# Designing a helical minibinder for a Sulfolobaceae SCP2 domain

The surface this binder covers is a mostly helical patch of an SCP2 domain-containing protein from Sulfolobaceae. It mixes leucine, isoleucine, valine and alanine side chains with charged ones: two aspartates, a lysine and two arginines. All structures and outcomes here are model predictions, not experimental findings.

Target sequence: MKFPSLEWAQKLCAEINGINIDEIKSWNWNILFILKNVQNRNMKFKVNIKEGKCLGVEEGENLDADYVIEGEYSVWKSILLGELDLAVALLSGKLKLVNGDKLNLIRHIRAAVNIASIVRGRGITNDLEIL

Starting binder: VDIDEARRKRELEEIADVLIRYLARFAEELKRKSPRERERLYEKYVRDMREFVRERGPGDDDELREILEEFEALMELFLLRLAV

Structure prediction before any mutation:
Amino acid sequence: MKFPSLEWAQKLCAEINGINIDEIKSWNWNILFILKNVQNRNMKFKVNIKEGKCLGVEEGENLDADYVIEGEYSVWKSILLGELDLAVALLSGKLKLVNGDKLNLIRHIRAAVNIASIVRGRGITNDLEIL
Amino acid sequence: VDIDEARRKRELEEIADVLIRYLARFAEELKRKSPRERERLYEKYVRDMREFVRERGPGDDDELREILEEFEALMELFLLRLAV
């Protein structure tokens, strides 16, 4: 399957639901991920999380979300491959919080890093056609 | 929305922005240090962040204390990941 794609984002959503992490059980928000310059276009994925479960993913334009996180595709790819730490990317400004409660994001960034690590260890990058 | 609460939230976000700069600088310096020097660097940055918060932040604020503790935990995470 291709990365980035709706199919991949749906697989990530399913992998998150297979992880039983107490740290995220209070999460009740949606997050818009913006990948800039994916083969000269921007791609946007909205992830809907309720009580720590990923309920679905939408791809499209003009999506609105509680948190909007934007970055160059190369940055997102580096995070996927484990070459760049998610917390480093977000806090250094390589990923930008365009909209959302910054203080609340900071309180949950370690949980997000843990999720990324677990998902990578389960082989989310296997059999990907990376664009 | 309470005007005082909105002002407080903006003040906390400004303080968090400074703490983010401390963390970014720590992450960069950490790469250039030996394993022994890394723990000393961690202790220095934790001390500097605590001093900044004490001097610039509202005193007895629970939310600010939680934010500072999260930055300290992030710095410890960075330290431990390099130790592996």

The binder has 84 residues, and every residue numbered 85 or higher below belongs to the target. Binder helix 1 runs past target L91, D101, K102 and L103, while helix 3 covers D85, V88 and the stretch from I106 to V113. Each variant is made from, and compared with, the best design so far, called the template.

## Helix 1 at L91, helix 3 at the arginines

Variant 1 makes the edit I20A, replacing a helix 1 isoleucine that rests on target L91. The result is a predicted gain, and it becomes the template. A20 still touches L91, while binder E13 now reaches K102 and L23 reaches V88. The smaller side chain probably lets the helix settle more closely against the target.

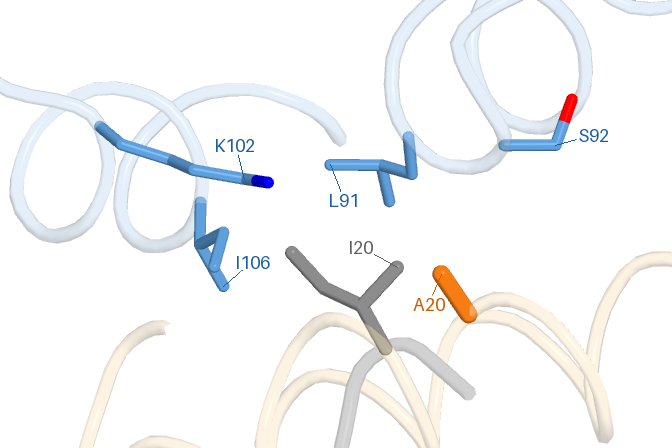
I20A, with the old side chain in gray, the new one in orange, and target L91, S92, K102 and I106 in blue. Dashes in these pictures mark polar contacts in a single prediction; the text follows the consensus of the predictions, so the two can differ.

Variant 2 combines L23I, E63D, A73V and R81F. In the template, L23 touches V88, A73 touches R110, and E63 and R81 form salt bridges with R107 and D85, respectively. This variant is expected to be a much weaker binder and is dropped. I23 shifts to L91, D63 and V73 keep their partners, and A24 picks up S92. However, F81 has no lasting contact, L74 loses I109, and L77 loses V113. Removing the charge pair with D85 may loosen this end of helix 3, though no single edit can be blamed.

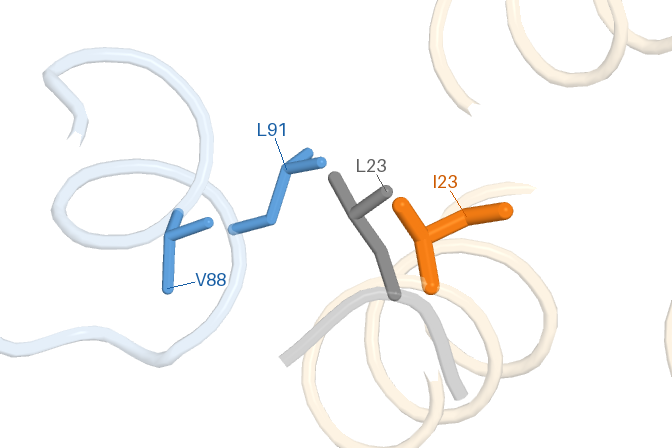
L23I beside target V88 and L91.

Variant 3 tries E70D alone. The helix 3 glutamate lies against I106 and R107 and pairs with R110. By the model, the variant is less likely to bind, so the template stands. D70 pairs with R107 instead, without reaching I106 or R110, and L23 comes off V88. Aspartate keeps the charge but is one methylene shorter, and the resulting change of partners seems to fit poorly with the rest of this particular template.

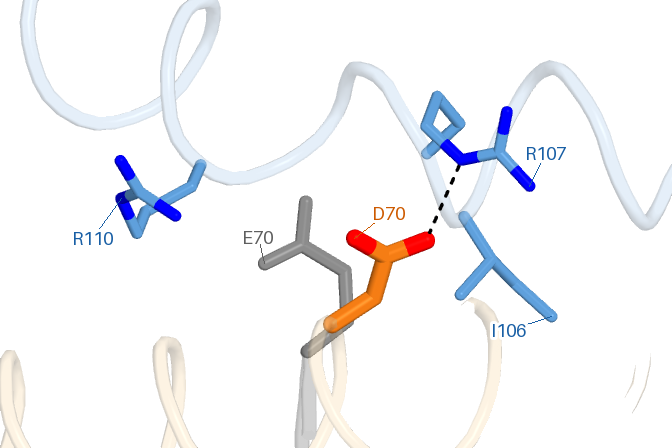
E70D with target I106, R107 and R110.

Variant 4 brings together A16F, E63K, E70D and L74G. Beforehand, A16 grazes I106, E63 and E70 pair with the arginines, and L74 sits against A87, I109 and R110. The predicted loss is large, and none of the edits is kept. The model cannot place this binder reliably, so there are no new contacts to interpret. Plausible causes include a lysine facing positive R107 and a glycine that removes nonpolar surface and destabilizes the helix.

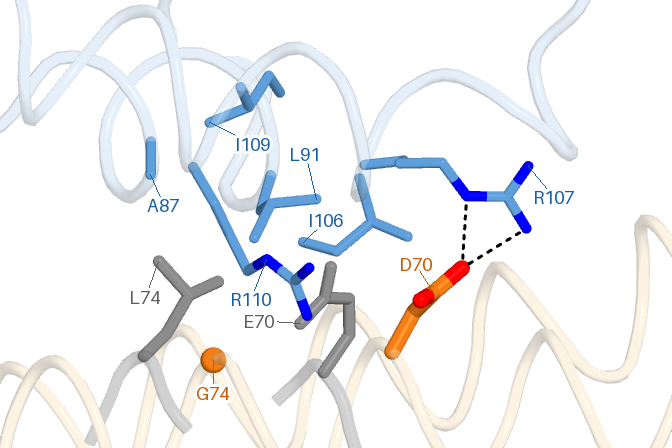
E70D and L74G among target A87, L91, I106, R107, I109 and R110.

Variant 5 returns to helix 1 with A24V, where the alanine only brushes V88. It is expected to be a stronger binder and takes over as the template. V24 lies against L91 and S92, its neighbor L23 moves from V88 to L91, and binder I67 gains L103. Valine's extra methyl groups likely fill space beside L91 that alanine leaves open.

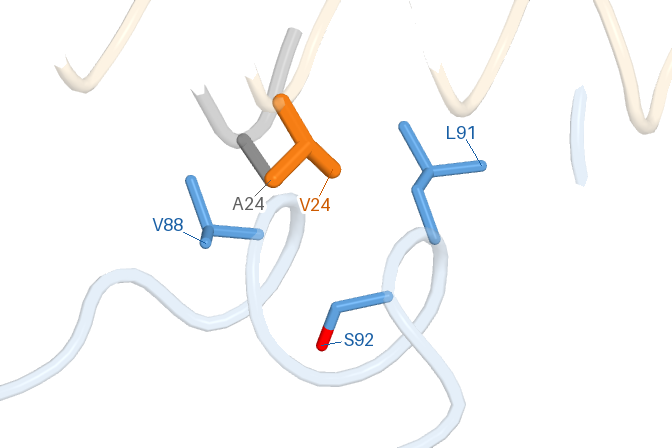
A24V near target V88, L91 and S92.

## Along helix 3 and across to helix 1

Variant 6 carries L77M, at a leucine in only glancing contact with V113 and N114. Predicted binding is essentially unchanged, and the template keeps leucine. Methionine makes fuller contact, with R110 and V113, but the cost of ordering a more flexible side chain may cancel the benefit.

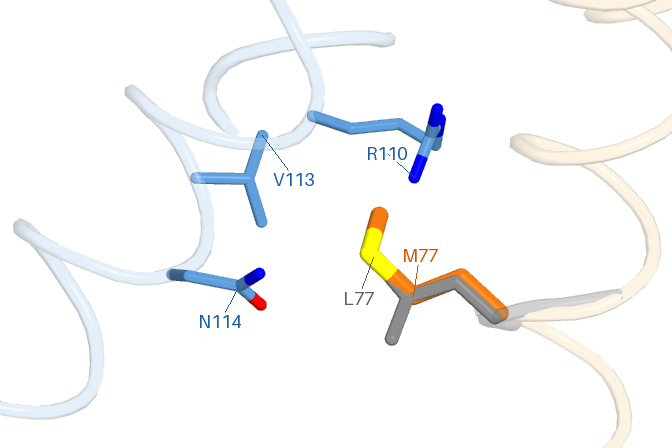
L77M beside target R110, V113 and N114.

Variant 7 consists of I3P, A16V, E70T and V84A. I3 and V84 have no regular target partner, A16 skims L103 and I106, and E70 lies along I106, R107 and R110, pairing with the last. The model finds it about as likely to bind, so nothing carries forward. V16 meets I106, and T70 touches R110 without a salt bridge, while E63, I67 and F71 lose packing contacts. Gains and losses may balance, and the charge at position 70 appears dispensable in this combination.

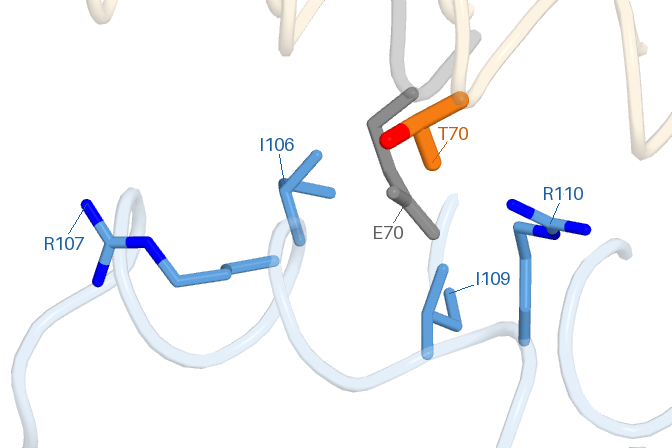
E70T with target I106, R107, I109 and R110.

Variant 8 has D17E, V24H, E63W and A73R. In the template, D17 pairs with K102, V24 covers L91 and S92, E63 pairs with R107, and A73 touches R110. A large predicted loss follows, and the set is discarded. E17 keeps its salt bridge, but H24 moves to V88, W63 turns to L103, and R73 puts a positive charge next to R110. Binder L23 also loses L91, I67 loses L103, and E70 loses I106. Charge repulsion and disturbed packing around L91 are both reasonable suspects.

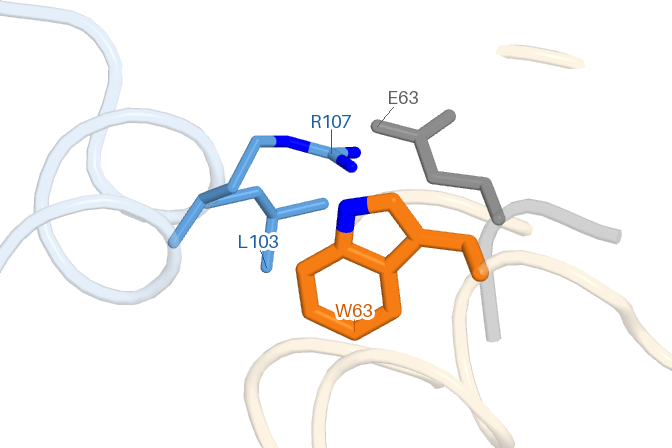
E63W near target L103 and R107.

Variant 9 makes the edit F78L, where the ring rests on D85 and V88. There is no clear predicted gain or loss, and phenylalanine stays. Leucine touches the same residues, which suggests that this packing does not require an aromatic ring.

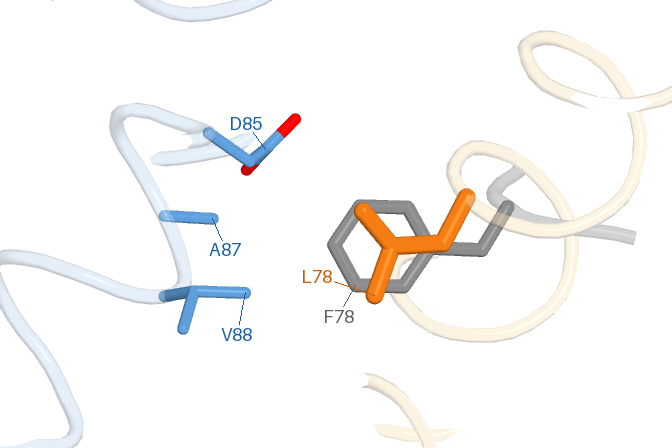
F78L beside target D85, A87 and V88.

## The start of helix 3

Variant 10 introduces D62P at a position with no sustained target contact. Expected binding stays level, and the template is unchanged. Proline makes no contact either. It often disrupts helices, but is probably tolerated here because it falls near the start of one.

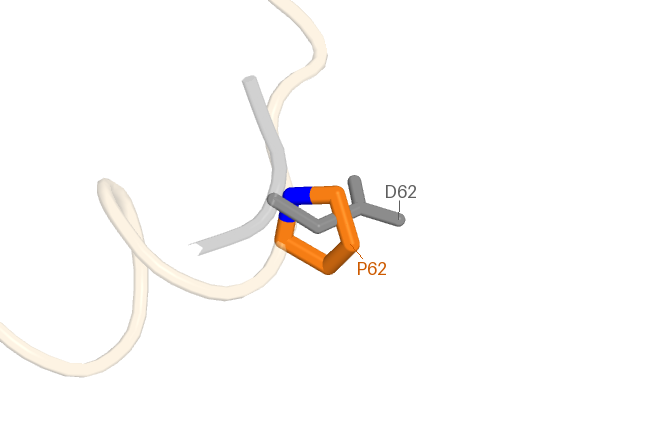
D62P, with no target residue close enough to draw.

Variant 11 carries L64M, at a nearby leucine that does not engage the target. It is about as likely to bind, by the model, and is not adopted. M64 also stays out of the interface. Binder E70 loses its contact with I106, apparently at little cost.

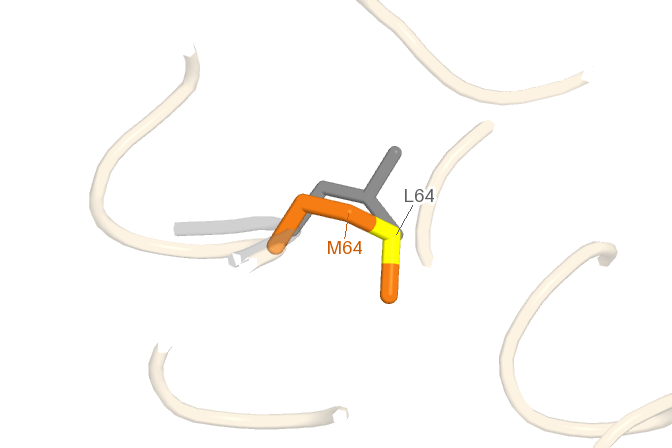
L64M, with no target residue within drawing range.

## The face from D85 to V113

Variant 12 combines L23V, E70D, A73G and F78Y. In the template, L23 touches L91, E70 spans I106, R107 and R110, A73 touches R110, and F78 rests on D85 and V88. This gives a predicted gain, and all four edits enter the template.

V23 keeps L91, while Y78 retains the ring's contacts and adds a hydrogen bond to D85. D70 pairs with R107, which E63 lets go. G73 only grazes R110, and that arginine now contacts L77 instead of L74. The new hydrogen bond is an attractive explanation, as is a better fit of helix 3 with smaller side chains, but the edits cannot be separated. E70D was a predicted loss alone in an earlier template, so either its effect depends on its neighbors or the other edits outweigh it.

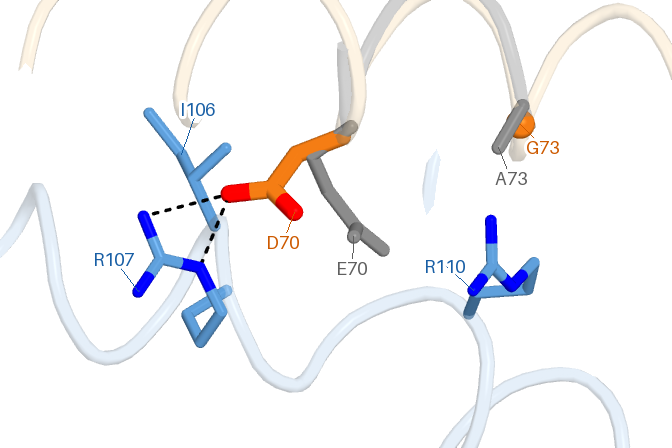
E70D and A73G with target I106, R107 and R110.

Variant 13 makes the edits E13S, F71R, L74V and L77V. E13 lies on K102 and L103, close to the like charge of D101. F71 contacts L91 and I106, L74 contacts A87, and L77 contacts R110, V113 and N114. The model rates the variant far less likely to bind, and it is set aside. No dependable bound arrangement emerges. A likely reason is that arginine brings charge into a nonpolar site while the valines shorten the hydrophobic ridge of helix 3, though E13S may contribute too.

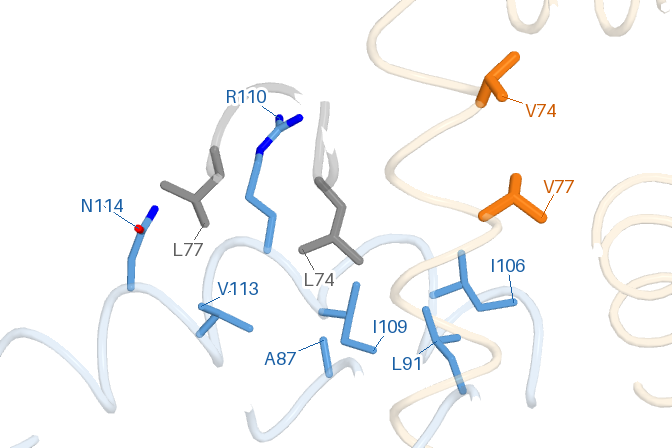
L74V and L77V, laid onto the template's pose, with target A87, I109, R110, V113 and N114.

Variant 14 tries L82A, late in helix 3, where the leucine has no consistent target partner. Predicted binding hardly moves, so the template remains. Alanine has no partner either, which probably explains the lack of effect.

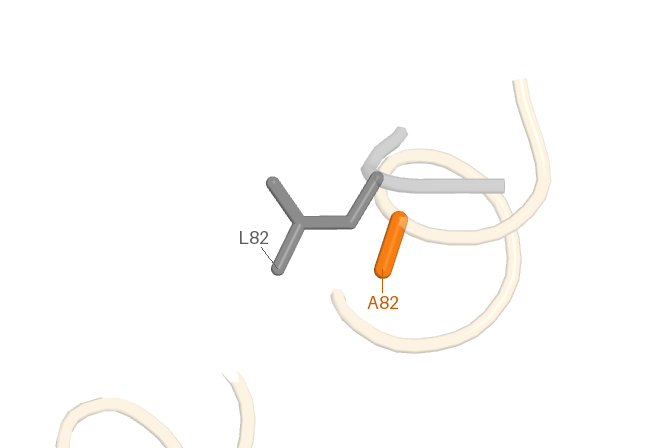
L82A, with no target residue near enough to show.

## Charged edges and the supporting helix

Variant 15 groups K9R, D70E, L77M and Y78F. K9 pairs with D101 and D70 with R107, L77 covers R110, V113 and N114, and Y78 hydrogen-bonds to D85. The variant is expected to bind about as well, and its edits are not kept. R9 preserves the salt bridge, M77 touches R110 and V113, and F78 packs without the hydrogen bond. E70 reaches R107, I109 and R110, making both a salt bridge and a backbone hydrogen bond to R110, and L74 regains that arginine. These contacts may offset the missing hydroxyl, or neither difference may matter much.

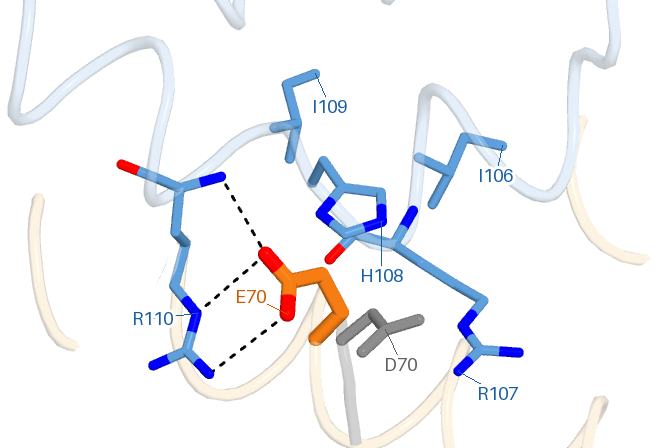
D70E alongside target I106, R107, H108, I109 and R110.

Variant 16 places F52H in helix 2, where the phenylalanine makes no stable contact with the target. The prediction is much the same as for the template, which is retained. Histidine is likewise outside the interface, and the fold appears to accommodate its more polar ring.

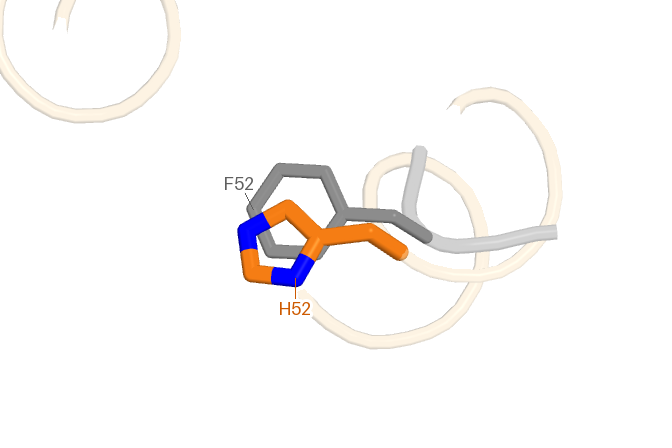
F52H, with no target residue close enough to appear.

Variant 17 combines K9F, A20I, E66W and Y78M. K9 and E66 form salt bridges with D101 and R107, A20 touches L91, and Y78 rests on D85 and V88, hydrogen-bonding to the aspartate. It is expected to be a much weaker binder and is dropped. Both salt bridges and the hydrogen bond disappear: F9 lies on L103, W66 only skims R107, and M78 just brushes A87 and V88. L77 also loses R110. I20 still touches L91 but reverses the edit favored in variant 1, so extra bulk there probably compounds the missing polar contacts.

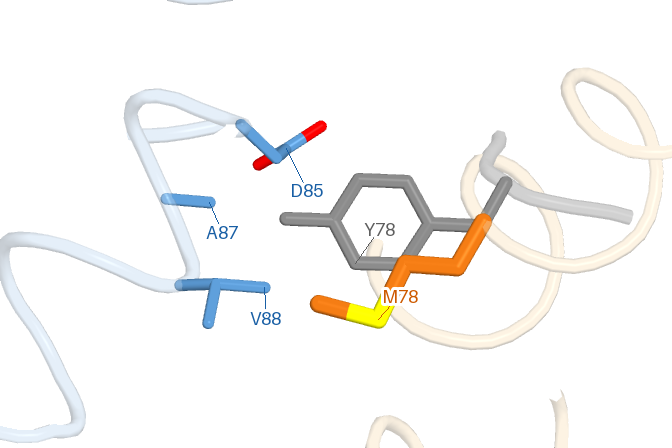
Y78M near target D85, A87 and V88.

## The whole interface

The best design is variant 12, which carries I20A, L23V, A24V, E70D, A73G and F78Y. It shows a large predicted gain over the start, and its interface is modelled with confidence.

Final binder: VDIDEARRKRELEEIADVLARYVVRFAEELKRKSPRERERLYEKYVRDMREFVRERGPGDDDELREILEDFEGLMELYLLRLAV

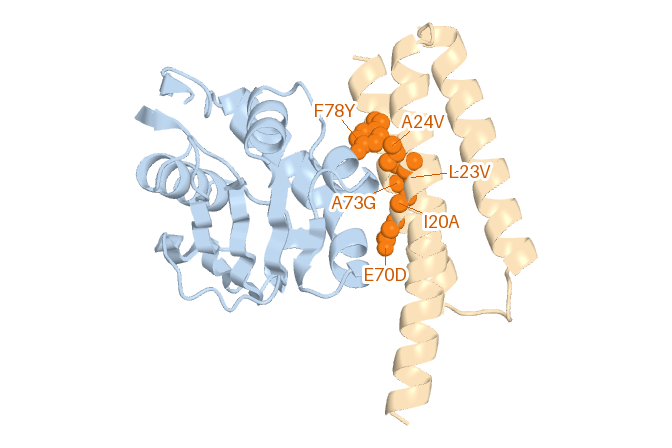
The final complex, with the target in pale blue, the binder in pale orange, and side chains that differ from the start as orange spheres.

The predictions favor compact nonpolar side chains around target L91. Alanine at binder position 20 and valine at 24 have the clearest support, since each gives a predicted gain alone, while leucine or valine serves at 23. The favored designs also keep hydrophobic L12 on L103, F71 on L91 and I106, and L74 on A87, though none of these is tested singly. Position 77 accepts leucine or methionine near V113. Position 78 accepts phenylalanine, leucine or tyrosine, with tyrosine adding a hydrogen bond to D85.

Around that core, the predictions favor complementary charges: lysine or arginine at 9 for D101, an acid at 17 for K102, acids at 66 and 70 for the arginines, and arginine at 81 for D85. Position 70 is adaptable, and its preferred length seems to depend on its neighbors. Edits outside the interface, at 52, 62, 64 and 82, make little predicted difference.

The predictions argue against isoleucine at 20. With less certainty, because the evidence comes from combined edits, they also argue against replacing salt bridges with aromatic residues, putting positive charge beside R107 or R110, placing a charge at 71, and cutting back the leucines at 74 and 77.